Side-chain swaps in a nanobody modelled against a halobacterial PRC-barrel protein

An arginine ends the chain of the target, a PRC-barrel domain-containing protein from Halobacteria, and places a positive charge in a site otherwise rich in aspartates and hydrophobic side chains. A series of nanobody variants was ranked against this site. Every structure was predicted and every binding outcome was inferred from those predictions, with nothing measured experimentally.

Target sequence: MRLSDKDEGKHVVNKAGKKIGMVSRVEGNHAYVDPDPGITDTIKSKLGWGDADEDTYPVDESDIESMDDDEIKLNR

Starting nanobody: QLQLVESGGGLVQAGGSMRLSCAASGTILTMFFGWHRQAPGKQRELVAKIFGHRIGYDDSVKGRFTISRDNTKNTVYLQMNSLKVEDTAVYYCAAMDWLNPDELYWGQGTQVTVSS

The two are predicted to dock like this:
């Protein structure tokens, strides 16, 4: 599975179908994802990371199970 | 299930140094890691955190503690320098895979005791 800048703007879902976020930028083998508020709220409340929503977070090509024009589905 | 095992704690004199390790049973590349501590009668508090290139510290330890990781060993470290009696606590590592944030993992803890 090969990432490119054409994947920017795609929604990312995990294996369970939970919305993770949206691809903000692709660099090399990584998609940097702007996380869904549910994800950042959990990081903030459980780990005390009060600024978790101010960043993007990587997904590696090896984490991708499949993708279509609008969505990337992760293998975990 | 990810397992976390802390080690490296013990007794140290004030002004001394100690390095804690948190060994993970699986890959840590996509994981948020935090070192927390709990002194007797106090609430557990975040001390240091790491994810990717992003590192943060509680003000009480800034400049004295350094968090780092070795992805080839699936291990996160806390280097503690200029230790104070106030740093005495049980130190816990915590991890969360940001892709599955409902799965929060804690280690069993390691005691750090700083004597004057």
């Amino acid at each position: 599975m090969r990432l490119s800048d054409k994947d920017e703007g795609k929604h990312v879902v995990n294996k369970a179908g939970k919305k993770i976020g949206m691809v903000s930028r692709v660099e090399g083998n990584h998609a940097y994802v702007d996380p869904d508020p549910g994800i950042t709220d959990t990081i903030k409340s459980k780990l005390g990371w009060g600024d978790a929503d101010e960043d993007t977070y990587p997904v590696d090509e090896s984490d991708i199970e499949s993708m279509d024009d609008d969505e990337i589905k992760l293998n975990r | 299930q990810l397992q976390l095992v802390e080690s490296g704690g013990g007794l140290v004199q004030a002004g001394g140094s100690m390095r804690l390790s948190c060994a993970a049973s699986g890959t840590i590349l996509t994981m948020f890691f935090g070192w927390h501590r709990q002194a007797p009668g106090k609430q557990r508090e975040l001390v240091a955190k790491i994810f990717g290139h992003r590192i943060g510290y509680d003000d009480s330890v800034k400049g004295r503690f350094t968090i780092s990781r070795d992805n080839t060993k699936n291990t996160v470290y806390l280097q503690m320098n200029s230790l104070k009696v106030e740093d005495t606590a049980v130190y816990y590592c915590a991890a969360m895979d940001w892709l599955n944030p409902d799965e929060l993992y804690w280690g069993q803890g390691t005691q750090v005791t700083v004597s004057s």

Residues were numbered sequentially along each chain, without an antibody scheme. At the start, binder CDR3 lay against hydrophobic target residues including I20, V33, I43 and L47, CDR2 faced the loop around target W49, and CDR1 reached from that tryptophan to the terminal R76. Each mutant was made from and compared with the best design so far, called the parent. Swaps always refer to the binder.

The first mutant was D97I+L99T, in CDR3. D97 had formed a salt bridge with target R76, while L99 had touched target L74 and hydrogen-bonded through its backbone to target N14. The ranking hardly moved, and the parent was kept. I97 had no steady partner, whereas T99 retained the leucine's contacts and added target I20. Either the salt bridge mattered little or the other swap offset its loss.

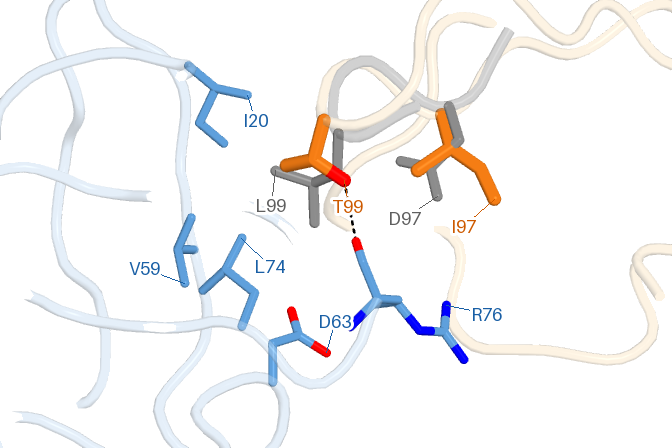
D97I+L99T with target I20, V59, D63, L74 and R76; in close-ups, old side chains are gray, new ones orange and target residues blue. In every panel, a dashed line is a polar contact in that particular model; a bond that most other predictions lack is treated as absent in the text.

G52V+L99I changed the same leucine, beside target L74, along with a CDR2 glycine that had no steady contact. This mutant was predicted to bind more tightly and became the parent. V52 met target P58, and I99 kept the backbone bond while lying against target I20, V59, L74 and R76. The added nonpolar contact probably helped, though neither swap was tested alone.

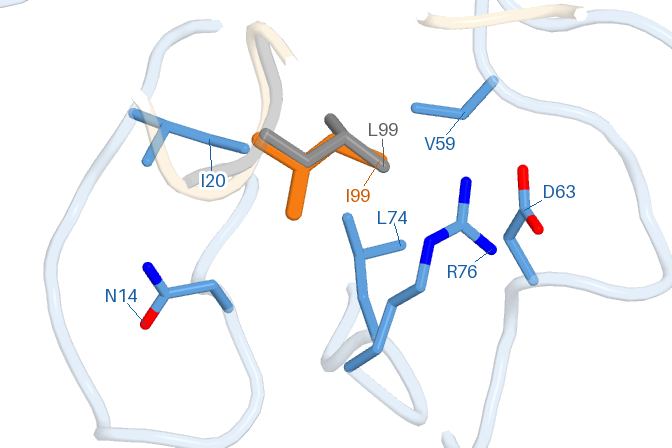
L99I with target N14, I20, V59, D63, L74 and R76.

W98L replaced the CDR3 tryptophan that sat among target I20, V33, Y57 and V59 and hydrogen-bonded to the backbone of target P58. Predicted binding was about the same, and the swap was not carried forward. L98 touched only target Y57, and contacts shifted in the other two CDRs. The contacts did not explain why so much packing could be given up.

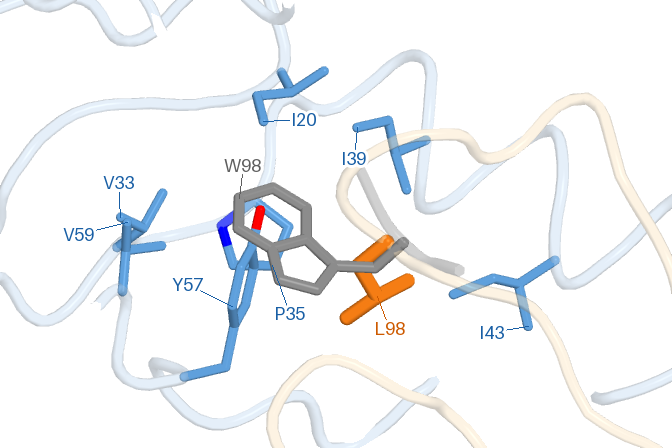
W98L with target I20, V33, P35, I39, I43, Y57 and V59.

In CDR1, T30E altered a threonine that was hydrogen-bonded to target R76. The modelled interface improved, making this the new parent. E30 formed a salt bridge with that arginine, although it also came close to target D60 and D63. Attraction to the positive charge apparently outweighed repulsion from the aspartates.

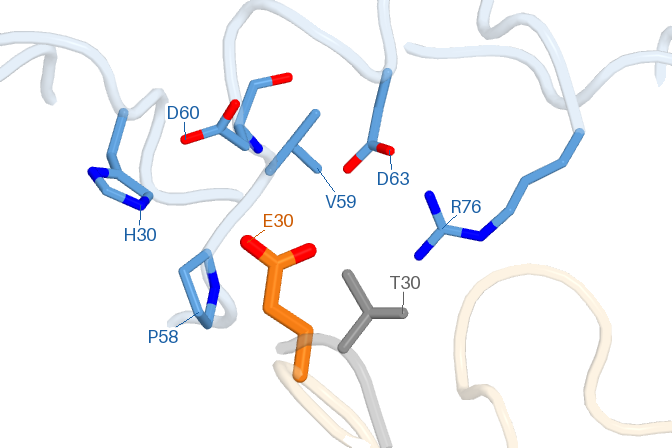
T30E with target H30, P58, V59, D60, D63 and R76.

F51I+M96I exchanged a phenylalanine resting on target W49, Y57 and P58 and a methionine lying along the target helix at I43, K46 and L47. The mutant ranked higher, and both swaps were carried forward. I96 kept the same helix partners and I51 retained only target Y57, while binder L29 gained target H30 and D60. Compact, branched side chains may have let the loops settle differently, but the credit could not be divided.

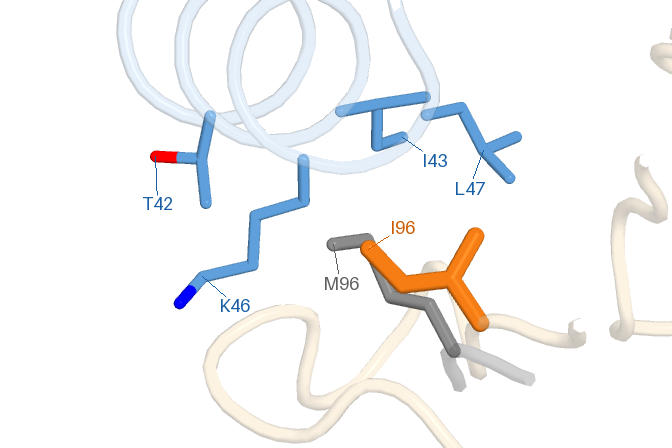
M96I with target T42, I43, K46 and L47.

I51F+E103Q restored the ring where I51 had touched target Y57 and neutralized a CDR3 glutamate with no steady target contact. The result was a poorer predicted binder and was set aside. F51 regained target W49 and P58, but binder L29 lost target D60 and binder V52 lost target Y57. This reversal suggested that the ring hindered packing elsewhere, although an effect of E103Q could not be excluded.

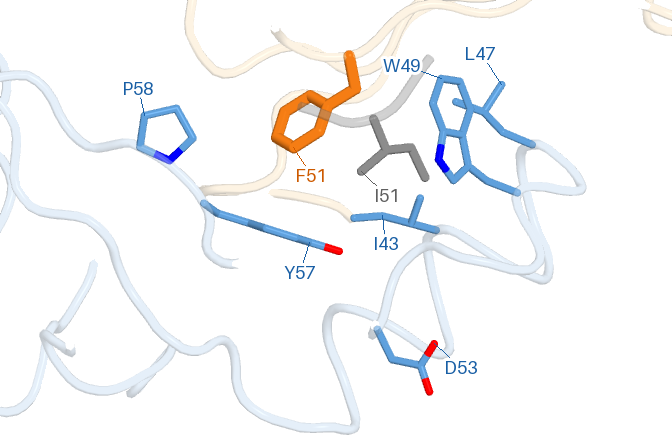
I51F with target I43, L47, W49, D53, Y57 and P58.

Before the swaps L29Y+I99V, the leucine had contacted target H30, P58 and D60, and the isoleucine target N14, I20, L74 and R76. The mutant ranked lower, so the parent stood. Y29 gave up target D60 and hydrogen-bonded to target Y32, while V99 kept the same partners. Either the bulkier tyrosine or looser filling by valine could have been responsible.

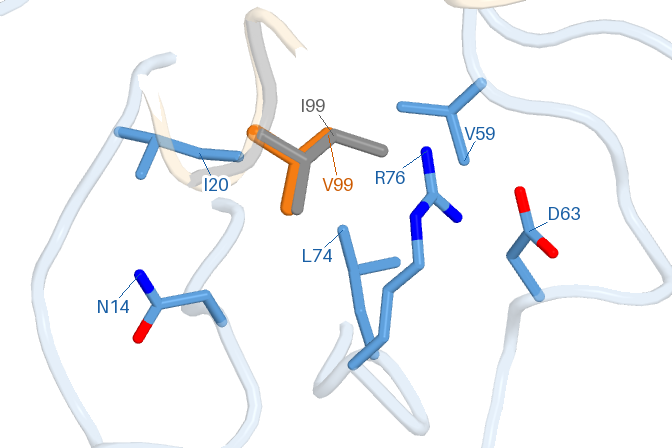
I99V with target N14, I20, V59, D63, L74 and R76.

F33L+Y57S removed two binder aromatics that only grazed target L47 and W49, respectively. Binding was predicted to be weaker, and neither swap was kept. The new side chains made no steady target contact, and binder L29 came away from target H30 and D60. One or both rings may have served to support the binder's own loops.

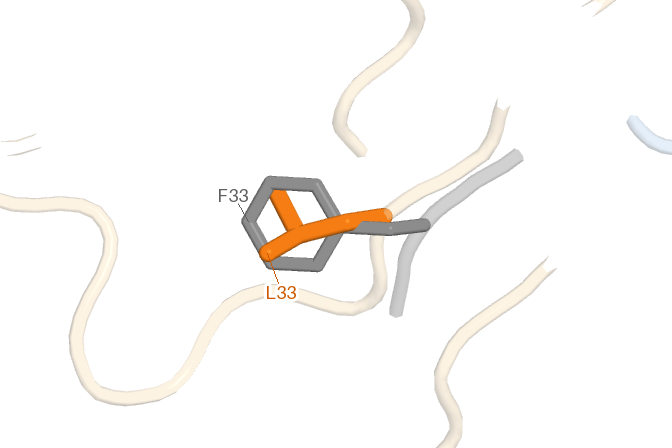
F33L, with no target residue near enough to be drawn.

D58W put a large aromatic in place of a CDR2 aspartate that lay against target W49. The modelled interface deteriorated, and the aspartate stayed. Binder W58 only brushed the target tryptophan. Neighbouring rings need suitable geometry to stack, which this position probably did not offer.

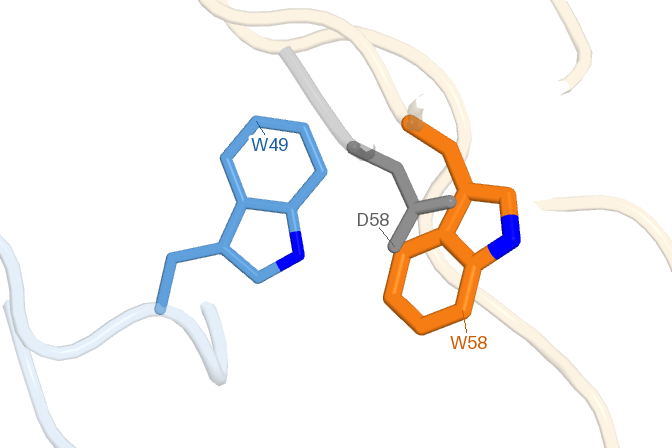
D58W with target W49.

In F32M+R54L, the outgoing phenylalanine had touched target I43 and Y57, and the arginine had made glancing contact with target D55. This pair ranked below the parent and was dropped. M32 kept those partners and added target W49, while L54 met target D51 and D55, bonding to the latter through its backbone. A nonpolar side chain against carboxylates may have been costly despite the wider contact, but the swaps were not separated.

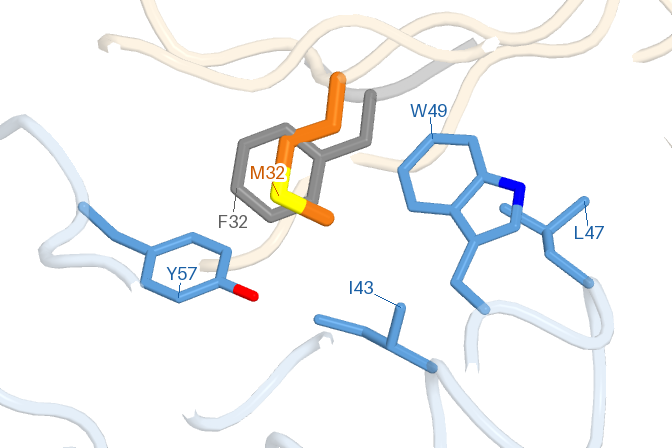
F32M with target I43, L47, W49 and Y57.

E30Q+I96T changed the glutamate paired with target R76 and the isoleucine on target I43, K46 and L47. By the model, this mutant was far less likely to bind, and the parent was retained. Q30 hydrogen-bonded to target D63 and R76, and T96 reached only target L47. Loss of the charge pair and reduced hydrophobic cover on the helix were both plausible causes.

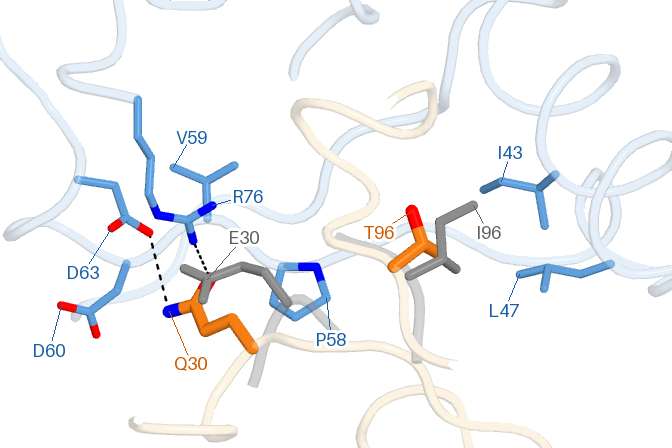
E30Q+I96T with target I43, L47, P58, V59, D60, D63 and R76.

E30T+F32P returned the partner of target R76 to threonine and placed proline where F32 had met target I43 and Y57. It was predicted to bind more weakly and was not adopted. T30 merely skimmed target P58, and P32 touched target I43 and W49. The result agreed with the earlier preference for glutamate, though proline might also have strained CDR1.

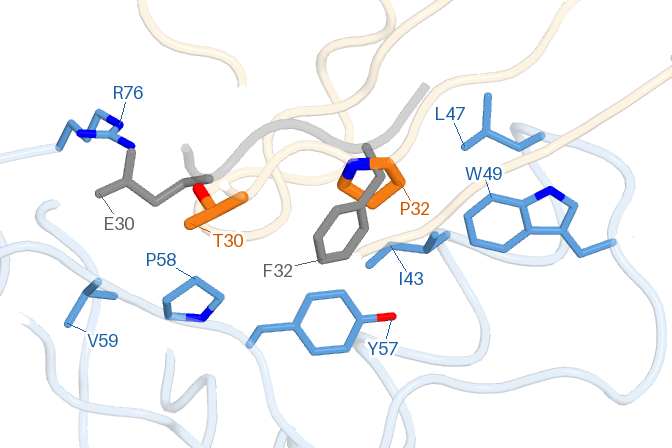
E30T+F32P with target I43, L47, W49, Y57, P58, V59 and R76.

H53D+R54D introduced acids at two CDR2 positions that had only lightly touched target D55. The mutant ranked about level with the parent, which remained in place. Binder D53 lay near target D55, and binder D54 lay against target D53. These like charges carried no evident net cost, perhaps because the loops were flexible and exposed to solvent.

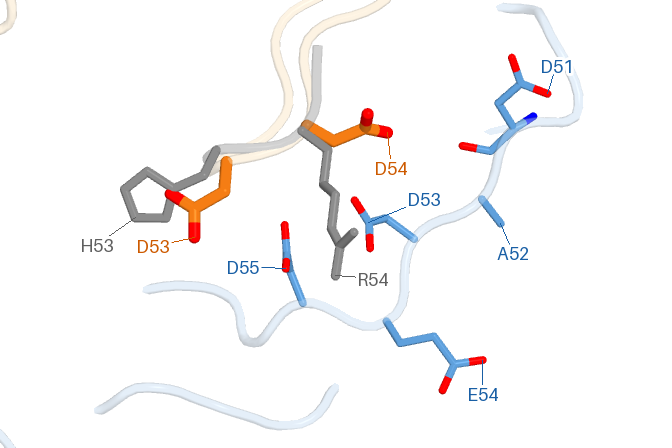
H53D+R54D with target D51, A52, D53, E54 and D55.

L29H+I99W replaced the leucine on target H30, P58 and D60 and the isoleucine on target I20, L74 and R76. A poorer predicted binder resulted, and it was discarded. W99 extended to target V59 and D63, but H29 made only faint contacts, and binder E30 lost its salt bridge to target R76. The indole may have crowded that arginine, or the histidine may have loosened CDR1.

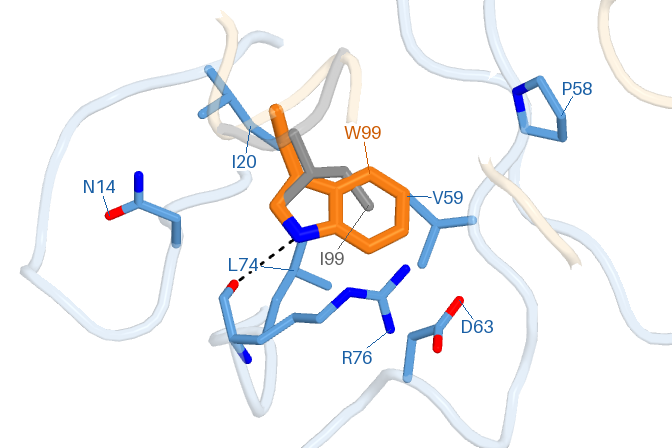
I99W with target N14, I20, P58, V59, D63, L74 and R76.

F32I+I96Y involved two residues sharing target I43, with F32 also on target Y57 and I96 on target K46 and L47. The modelled interface deteriorated sharply, leaving the parent unchanged. I32 contacted target W49 and Y57, Y96 contacted target T42, I43 and L47, and binder L29 lost target H30 and D60. Tyrosine was possibly too large to sit on the helix without shifting the binder, though its effect was not isolated.

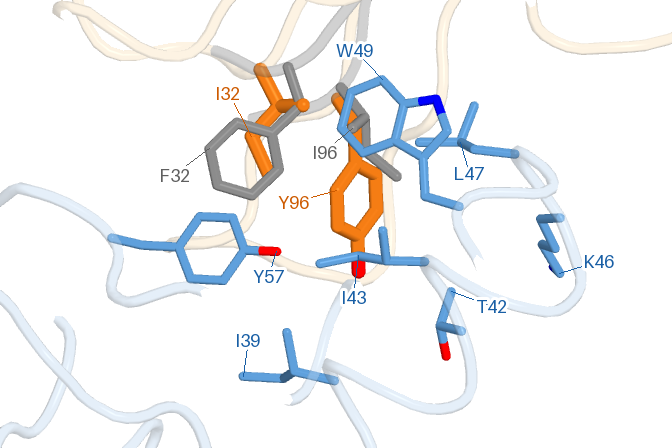
F32I+I96Y with target I39, T42, I43, K46, L47, W49 and Y57.

G34V+W98H altered a glycine that scarcely reached target L47 and the tryptophan surrounded by target I20, V33, I39, Y57 and V59. The mutant ranked far lower and was not kept. V34 lay against target L47, and H98 touched only target Y57. Because leucine at 98 had shed similar contacts without penalty in an earlier parent, histidine's polarity or the new bulk at 34 seemed a likelier cause than lost packing alone.

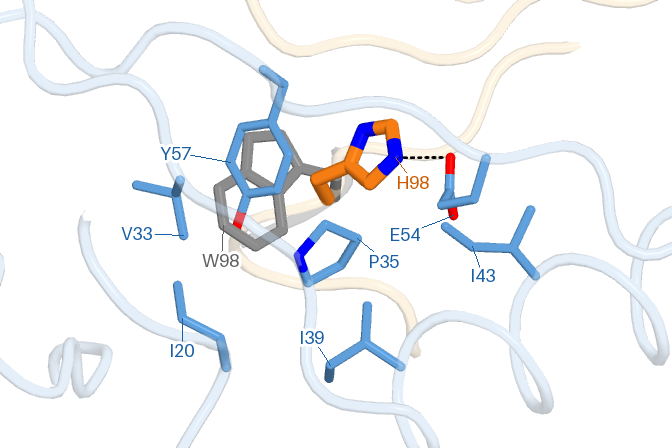
W98H with target I20, V33, P35, I39, I43, E54 and Y57.

F32A cut the side chain on target I43 and Y57 back to a methyl group. Predicted binding was essentially unchanged, and the parent was kept. A32 only grazed target L47, while binder R54 gained hydrogen bonds to target E54 and D55. The ring thus appeared dispensable, suggesting that the earlier declines involving position 32 came from the accompanying swaps or the particular replacements.

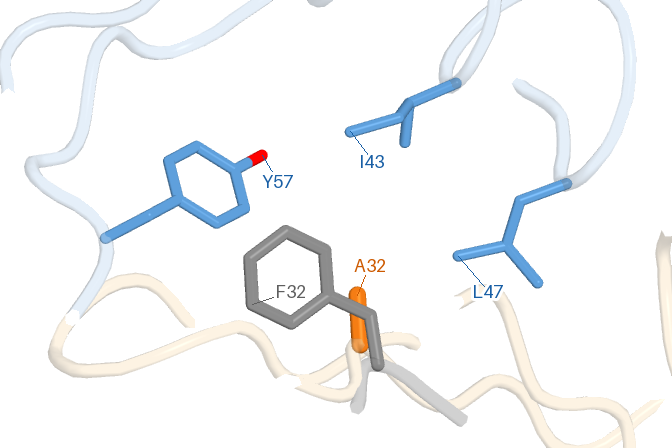
F32A with target I43, L47 and Y57.

The best design overall was T30E+F51I+G52V+M96I+L99I. It ranked far higher than the start, and its interface was predicted with confidence.

Final nanobody: QLQLVESGGGLVQAGGSMRLSCAASGTILEMFFGWHRQAPGKQRELVAKIIVHRIGYDDSVKGRFTISRDNTKNTVYLQMNSLKVEDTAVYYCAAIDWINPDELYWGQGTQVTVSS

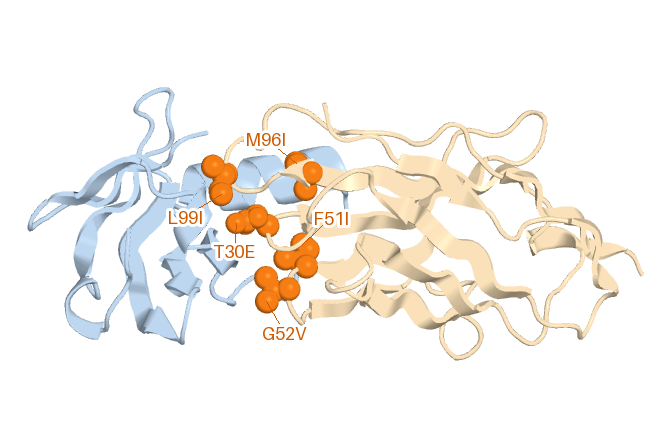
The whole final complex, with the target pale blue, the binder pale orange and the side chains that differ from the start as orange spheres.

Against this target, the predictions favored a glutamate at binder position 30 to pair with target R76, the only gain traced to a single swap. They also favored medium-sized aliphatic side chains: I96 on the target helix at I43, K46 and L47, I99 against target I20, L74 and R76, I51 and V52 on target Y57, and L29 on target H30, P58 and D60. These preferences came from paired swaps and were individually less certain. Binder W98 covered the hydrophobic patch around target V33 and V59, although leucine was tolerated there, as were alanine at 32 and aspartates at 53 and 54.

The predictions disfavored tryptophan at binder position 58 and mutants that removed the charge at 30, placed aromatics at 29, or took away both binder F33 and Y57. The combinations most to be avoided, by the model, were threonine at 96 with glutamine at 30, tyrosine at 96 with isoleucine at 32, and histidine at 98 with valine at 34.